The target was a bacterial YCII-related domain-containing protein.

Target sequence: MDSEDVPTVAYFLVLLHPAPSRDAAEPPWSAHVAFIDTMTELDVVLLGGEFGSPVAGAEAAYLLHTATRQEAETWAHKDPLVLDRYYVPEVVEWHLVGVAPGAIDPVLRLPK

Starting nanobody, numbered sequentially along the chain: EVQLVESGGGLVQAGGSLRLSCVASGIILRKAVMAWYRQPPGNERDWVATIFRKKLYYADSVKGRFTVSRDNAKNTLYLQMNSLEPEDTATYYCWDLLEDIWGQGTLVTVSS

The two are predicted to dock like this:
């Protein structure tokens, strides 16, 4: 079976690990929100969230749609939380094989 | 060649106002994701504000006092700073997130 005949769709999961130099200082959460919103407007990020408890040390993650791993890493290192040395990003290539129709609400409707 | 040049810094008394400019060349500011950052003497850079299309984001410490605007005809980004406090003393930089280009900075000193 030749892989050239099957379209490949790759996504890049960015795992956010606490940086070794992280202290109790308040990180720039508002800058991070601006960054995520920018990626959303540019159709770069599909979803993101915080883990209920760390996964292999990571506290949060977001899923990027970029053509290459290098592009995803470039975006991840522009994250204000990474620039502030609050997190260290880990980029993992993830090949999605299925998504339920309507599984993700593109506009979050949070309780007041 | 992409260049960002900040200007308008200076010495101002607490409670005063100052407007910074960031003149861009080699890019179209209307299409850019632009941010203002500041670096207080002896400290790390702190995020101040982001502008992308019609969306504006501000750090909590400057909200209500600072306003970002853009003049497309002059390809110039502005930061209007009102009700200045000594804690606003810093070198102010503009940043083009997509091109990853920083200006050289302009010093703002707020005296008590």
């Amino acid at each position: 079976m030749d892989s050239e005949d099957v379209p490949t769709v790759a996504y890049f999961l960015v795992l956010l690990h606490p940086a070794p130099s992280r202290d109790a200082a308040e990180p720039p959460w508002s800058a991070h929100v601006a960054f995520i919103d920018t990626m959303t407007e540019l159709d770069v990020v599909l979803l993101g969230g915080e883990f209920g408890s760390p996964v292999a040390g990571a506290e949060a993650a977001y899923l990027l749609h970029t053509a290459t791993r290098q592009e995803a890493e470039t975006w991840a290192h522009k994250d204000p939380l990474v620039l502030d040395r609050y997190y260290v990003p880990e980029v993992v290539e993830w090949h999605l094989v299925g998504v339920a129709p309507g599984a993700i609400d593109p506009v979050l409707r949070l309780p007041k | 060649e992409v260049q960002l040049v900040e200007s308008g810094g200076g010495l101002v008394q607490a409670g005063g106002s100052l407007r910074l400019s960031c003149v861009a060349s080699g890019i179209i500011l209307r299409k850019a994701v632009m941010a203002w950052y500041r670096q207080p003497p002896g400290n790390e850079r702190d995020w101040v504000a982001t502008i992308f299309r019609k969306k504006l984001y501000y750090a909590d410490s400057v909200k209500g006092r600072f306003t970002v605007s853009r003049d497309n005809a002059k390809n110039t980004l502005y930061l209007q700073m009102n009700s200045l406090e000594p804690e606003d003393t810093a070198t102010y930089y503009c940043w083009d997130l997509l091109e990853d280009i920083w200006g050289q900075g302009t010093l703002v000193t707020v005296s008590s």

All the structures and outcomes that follow were computed, and none was confirmed at the bench.

## Candidate 1: L97V + L98F

We begin in the binder's CDR3, with L97V + L98F. Both leucines lay against target W75, and L97 also touched target K78, hydrogen-bonding to it through the backbone.

The candidate ranked far worse, and the model could not place it reliably. Shortening one side chain while enlarging its neighbour may have spoiled the fit, but we could not separate the two effects.

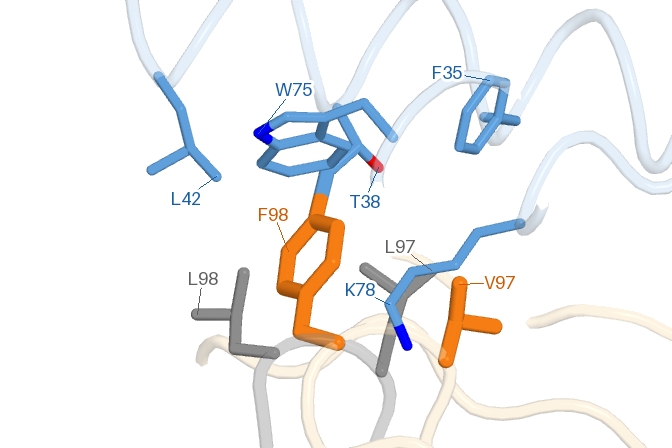
L97V + L98F near target F35, T38, L42, W75 and K78, with old side chains gray, new ones orange and target residues blue. The close-ups each come from a single predicted structure, whose polar contacts are dashed; the discussion ignores those that don't recur across predictions.

## Candidate 2: F52H

Over in CDR2, the swap was F52H. The binder's phenylalanine had rested against T38, E41 and L42 on a target helix.

This ranked worse than the starting design. With no trustworthy pose to inspect, we could only suppose that, in these surroundings, a smaller polar ring did not make up for the lost hydrophobic contact.

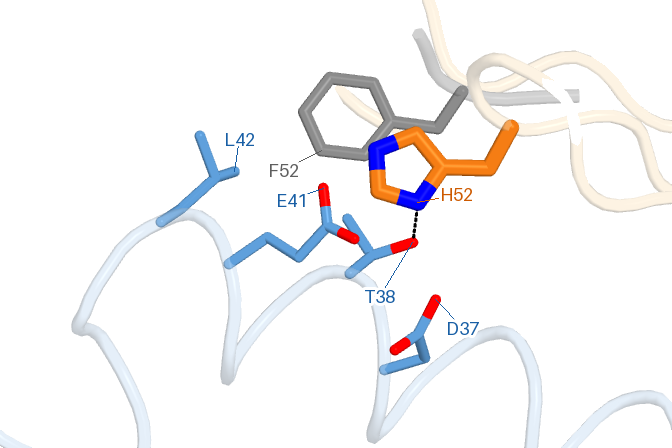
F52H beside target D37, T38, E41 and L42.

## Candidate 3: V33N

In the binder's CDR1, V33N replaced a valine that touched target T38 with an amide.

Computed binding went down sharply, and no dependable pose emerged. Polar groups pay a price for leaving water, and perhaps this one found no well-placed partner in the starting interface.

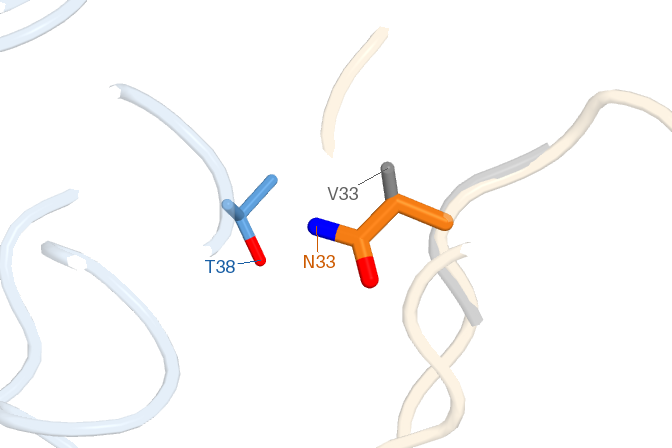
V33N laid onto the earlier design's pose, beside target T38.

## Candidate 4: F52S + Y57R

Back in CDR2 came F52S + Y57R. Binder F52 covered target T38, E41 and L42, while Y57 leaned on target A34 and D37 and hydrogen-bonded to the latter.

The ranking hardly moved, so the starting design stayed. S52 hydrogen-bonded to target E41, and R57 lay along the target's V33, A34 and D37, forming a salt bridge with D37. Binder K54 came to touch E41, but binder R53 and K55 lost their salt bridges to it. Gains and losses seemed to cancel.

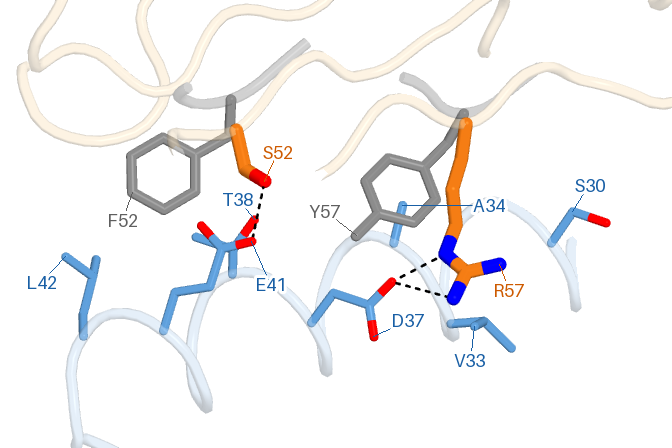
F52S + Y57R with target V33, A34, D37, T38 and E41.

## Candidate 5: L98I

Now consider L98I, which moved a side-chain branch closer to the backbone. This CDR3 leucine had been in contact with target W75.

Computed binding stayed about level, and the swap was not kept. I98 still met W75 and added a backbone hydrogen bond to target K78, evidently too little to matter by itself.

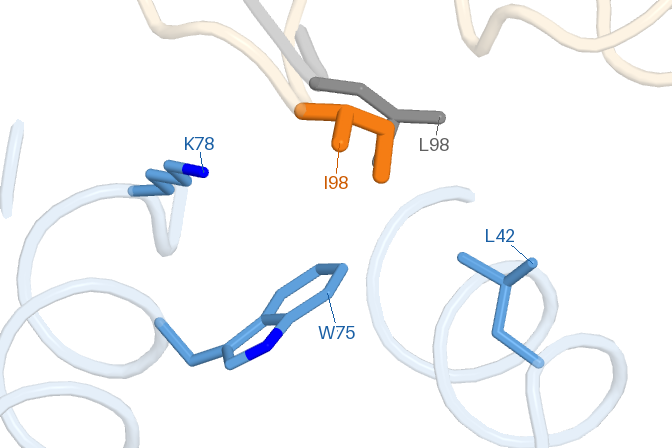
L98I near target L42, W75 and K78.

## Candidate 6: V33N + L98I

Those CDR1 and CDR3 swaps then appeared together, as V33N + L98I. In the starting design, the valine touched target T38 and the leucine target W75.

The modelled interface improved greatly, making this the best design so far. N33 both touched and hydrogen-bonded to target T38. I98 now sat against target T38 and L42, with a backbone hydrogen bond to K78.

The rest of the binder adjusted too: W47 reached target P28, Y57 reached S30, and F52 traded L42 for D37. Binder K55 lost its salt bridge to E41, and Y57 its hydrogen bond to D37. Notice that neither swap had helped alone. They probably worked together to support a slightly different seating around T38.

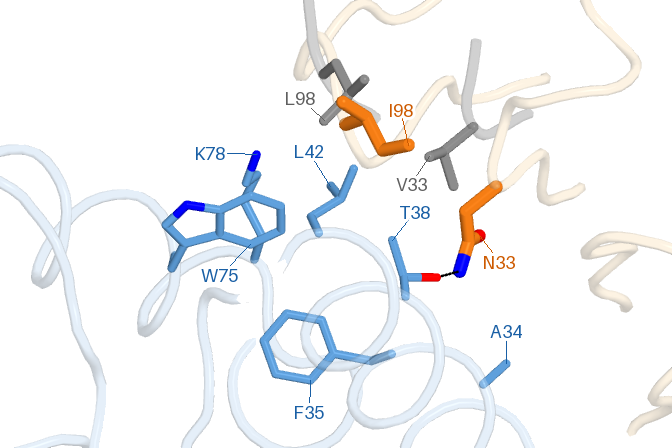
V33N + L98I among target A34, F35, T38, L42, W75 and K78.

## Candidate 7: N33H

With both swaps carried forward, N33H changed the CDR1 asparagine that touched and hydrogen-bonded to target T38.

It ranked better and became the best design so far. H33 preserved both interactions and extended to target A34, while binder D60 no longer sat near the similarly negative target E26. The ring likely helped by covering more of the helix while remaining a hydrogen-bond partner.

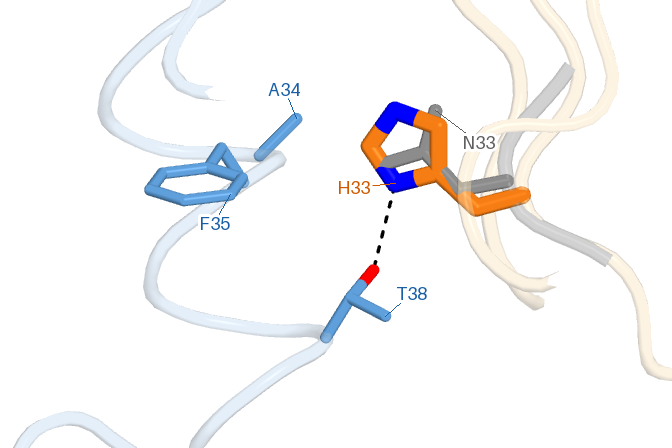
N33H beside target A34, F35 and T38.

## Candidate 8: F52R + Y57W

The next pair, F52R + Y57W, lengthened one CDR2 side chain and broadened another. Binder F52 had been touching target D37, T38 and E41, and Y57 target S30 and A34.

The candidate ranked much worse, and its placement was uncertain. Arginine might seem a natural match for that acidic helix, but either larger residue could have crowded the interface.

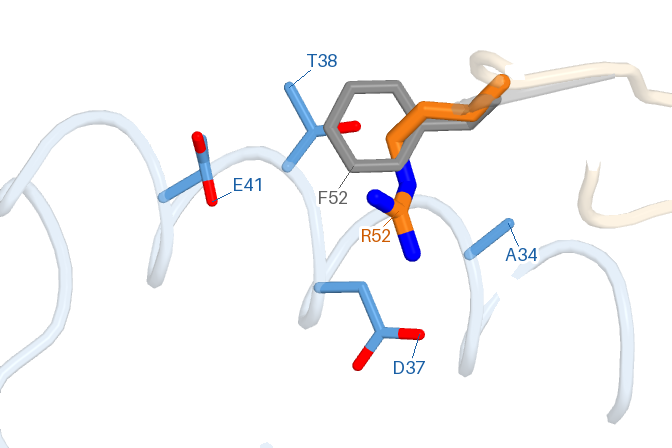
F52R laid onto the earlier design's pose, near target A34, D37, T38 and E41.

## Candidate 9: Y57D

Y57D exchanged the CDR2 tyrosine lying over target S30 and A34 for a short acid.

Computed binding fell steeply, leaving no credible pose. Aspartate would cover less of the helix and bring negative charge close to target D37. That reading also fitted the earlier tolerance of a long, positive arginine here, albeit alongside F52S.

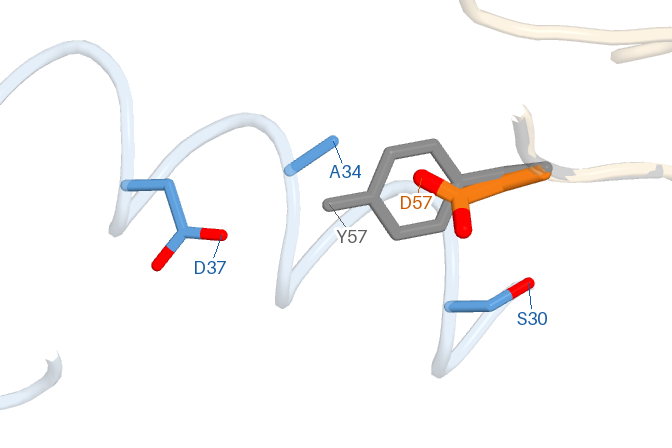
Y57D laid onto the earlier design's pose, near target S30, A34 and D37.

## Candidate 10: H33I

We return to CDR1 for H33I. The histidine touched target A34 and T38 and hydrogen-bonded to T38.

The modelled interface deteriorated severely, and the model settled on no reliable arrangement. Isoleucine's side chain cannot form that hydrogen bond. Valine had served in the starting design, but with I98 present the site appeared to prefer a polar partner for T38.

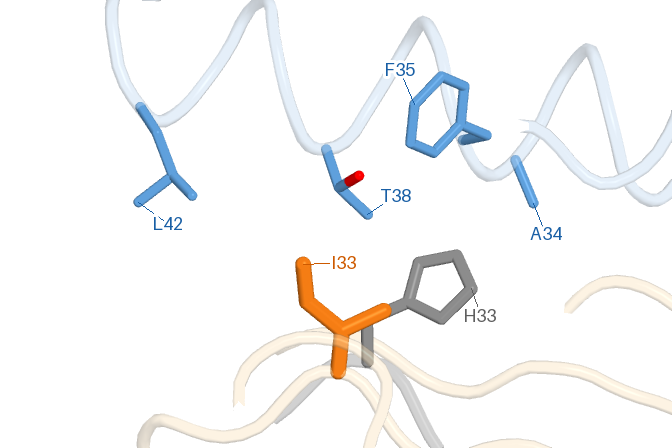
H33I near target A34, F35, T38 and L42.

## Candidate 11: I98M

In CDR3, I98M put a flexible, unbranched chain where isoleucine touched target T38 and L42 and made a backbone hydrogen bond to K78.

This one ranked worse. M98 kept the backbone bond but lost the contacts with T38 and L42. Being hydrophobic was apparently not enough, and isoleucine's compact shape probably suited the space better.

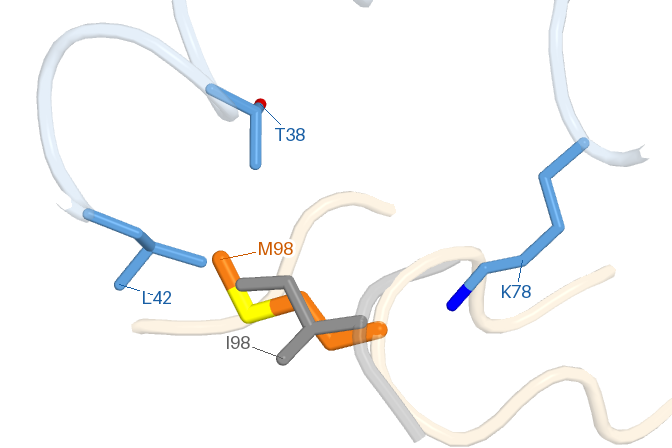
I98M near target T38, L42 and K78.

## Candidate 12: L56I + I98F

Then came L56I + I98F. Binder L56, in CDR2, had no lasting contact with the target, whereas I98 met target T38 and L42 and bonded to K78 through the backbone.

Computed binding went down a long way. Yet F98 retained those contacts, and I56 stayed clear of the target. Binder T50 gained contact with target A34 and L97 with K78, while F52 lost D37. These shifts did not explain so large a drop, and neither swap could be singled out.

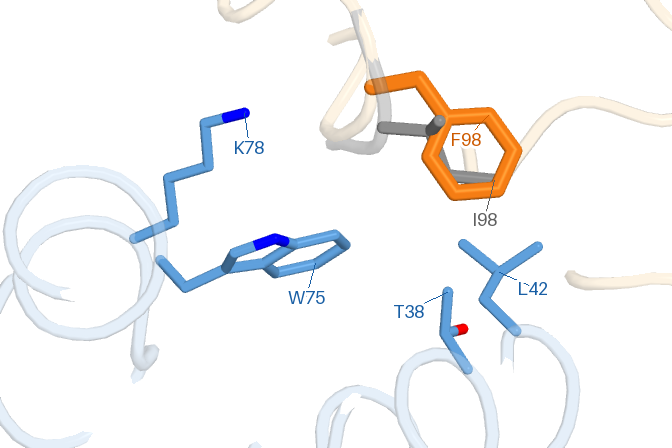
I98F among target T38, L42, W75 and K78.

## Candidate 13: I28D + F52H

I28D + F52H combined changes in CDR1 and CDR2. Binder I28 made no regular target contact, and F52 rested on target D37, T38 and E41.

The modelled interface improved, giving a new best design so far with both swaps retained. H52 touched target T38 and hydrogen-bonded to both T38 and E41. D28 remained off the interface, and binder D60 was again near target E26, a potential repulsion.

Recall that F52H alone had ranked worse in the starting design. H33 and I98 may since have positioned the ring to find polar partners, although a contribution from I28D could not be excluded.

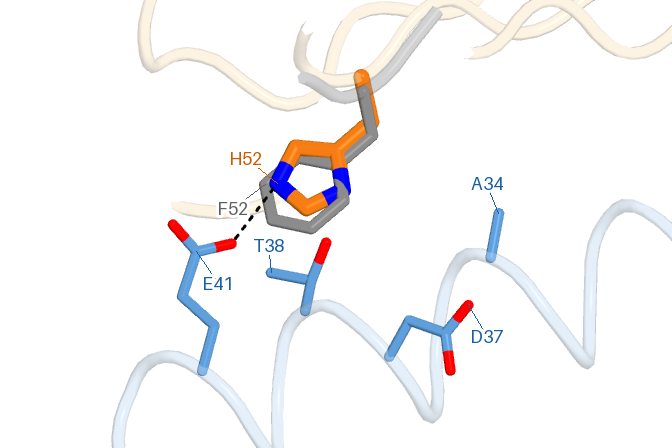
F52H beside target A34, D37, T38 and E41.

## Candidate 14: D100N

D100N removed the charge from a CDR3 aspartate that touched target K78.

The candidate ranked about the same and was not carried forward. N100 still touched K78, suggesting that this contact did not need the charge. In the binder's framework, R45 and W47 gained backbone hydrogen bonds to target R85 and D84, respectively, while K55 in CDR2 lost its salt bridge to target D37.

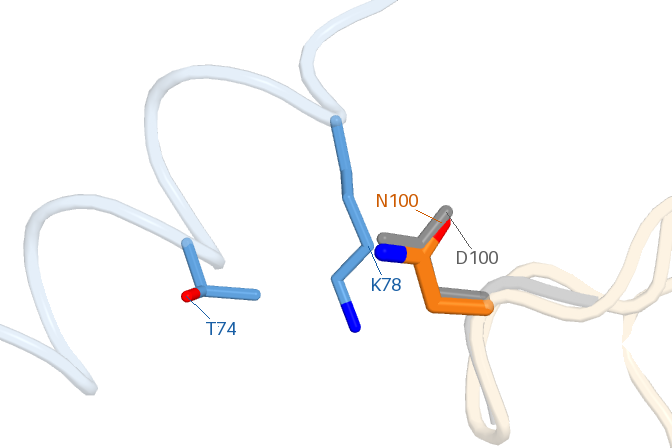
D100N near target T74 and K78.

## Candidate 15: H52F + L97V

H52F + L97V restored the CDR2 phenylalanine and shortened a CDR3 leucine. Binder H52 touched target T38 and hydrogen-bonded to T38 and E41. L97 lay against target F35 and W75, with a backbone bond to K78.

Computed binding dropped heavily. F52 touched target D37, T38 and E41 without the hydrogen bonds. V97 held on to F35 and the backbone bond but no longer reached W75. Either loss could have contributed.

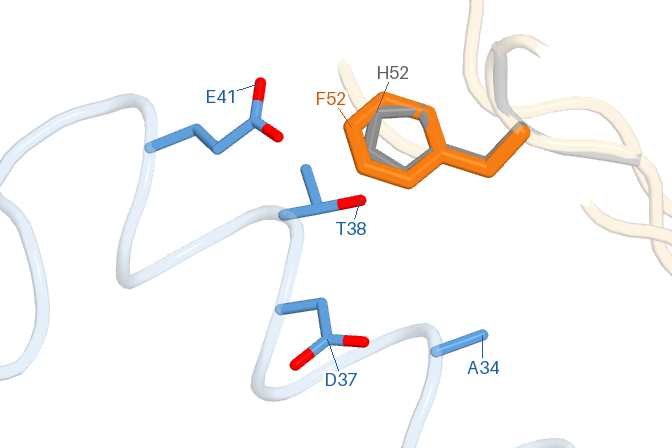
H52F beside target A34, D37, T38 and E41.

## Candidate 16: R30E

R30E reversed the charge of a CDR1 residue that had no persistent contact with the target.

The modelled interface was essentially unchanged, and the swap was not kept. E30 did not engage the target either, which probably explained why its charge mattered so little.

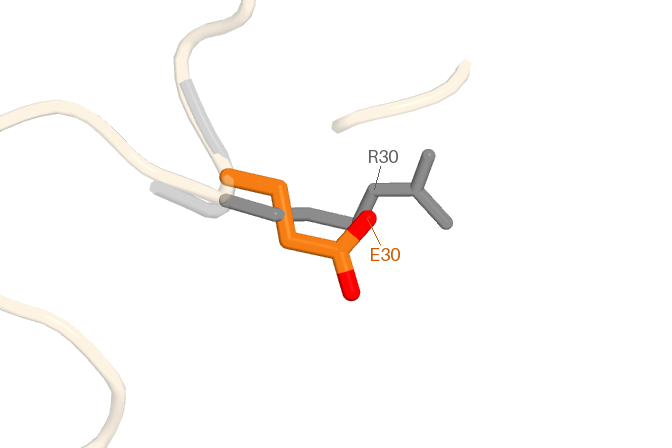
R30E, with no target residue close enough to be drawn.

## What the predictions favored

The overall best was candidate 13, carrying I28D + V33H + F52H + L98I. It ranked far better than the start, with a confidently predicted interface.

Final sequence: EVQLVESGGGLVQAGGSLRLSCVASGIDLRKAHMAWYRQPPGNERDWVATIHRKKLYYADSVKGRFTVSRDNAKNTLYLQMNSLEPEDTATYYCWDLIEDIWGQGTLVTVSS

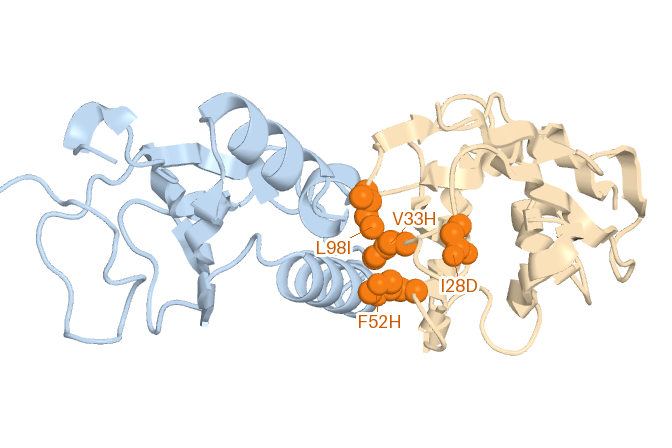
The whole final complex, with the target pale blue, the binder pale orange and side chains that differ from the start as orange spheres.

So what did this target want? The predictions favored surrounding target T38 with hydrogen-bonding rings at binder positions 33 and 52 and a compact, branched hydrophobe at 98. Context mattered: a polar residue at 33 helped only with I98, and H52 appeared in an improved design only later, alongside D28.

Around that centre, the favored design kept binder L97 long enough to reach target F35 and W75, and Y57 broad enough to cover S30 and A34. Positive R53 and K55 paired with target E41 and D37. Binder W47 lay against target P28 and A31, and W95 against K78 and L83, although these tryptophans and the two basic residues were never varied. Charge at binder positions 30 and 100 made little predicted difference.

The predictions argued against aspartate at binder position 57 and, in the improved interface, against isoleucine at 33 or methionine at 98. V97, F98 and the R52 and W57 pair also called for caution, though each appeared only in combined swaps. Above all, the predictions favored side chains that fitted around target T38 together, even when a swap had looked unpromising alone.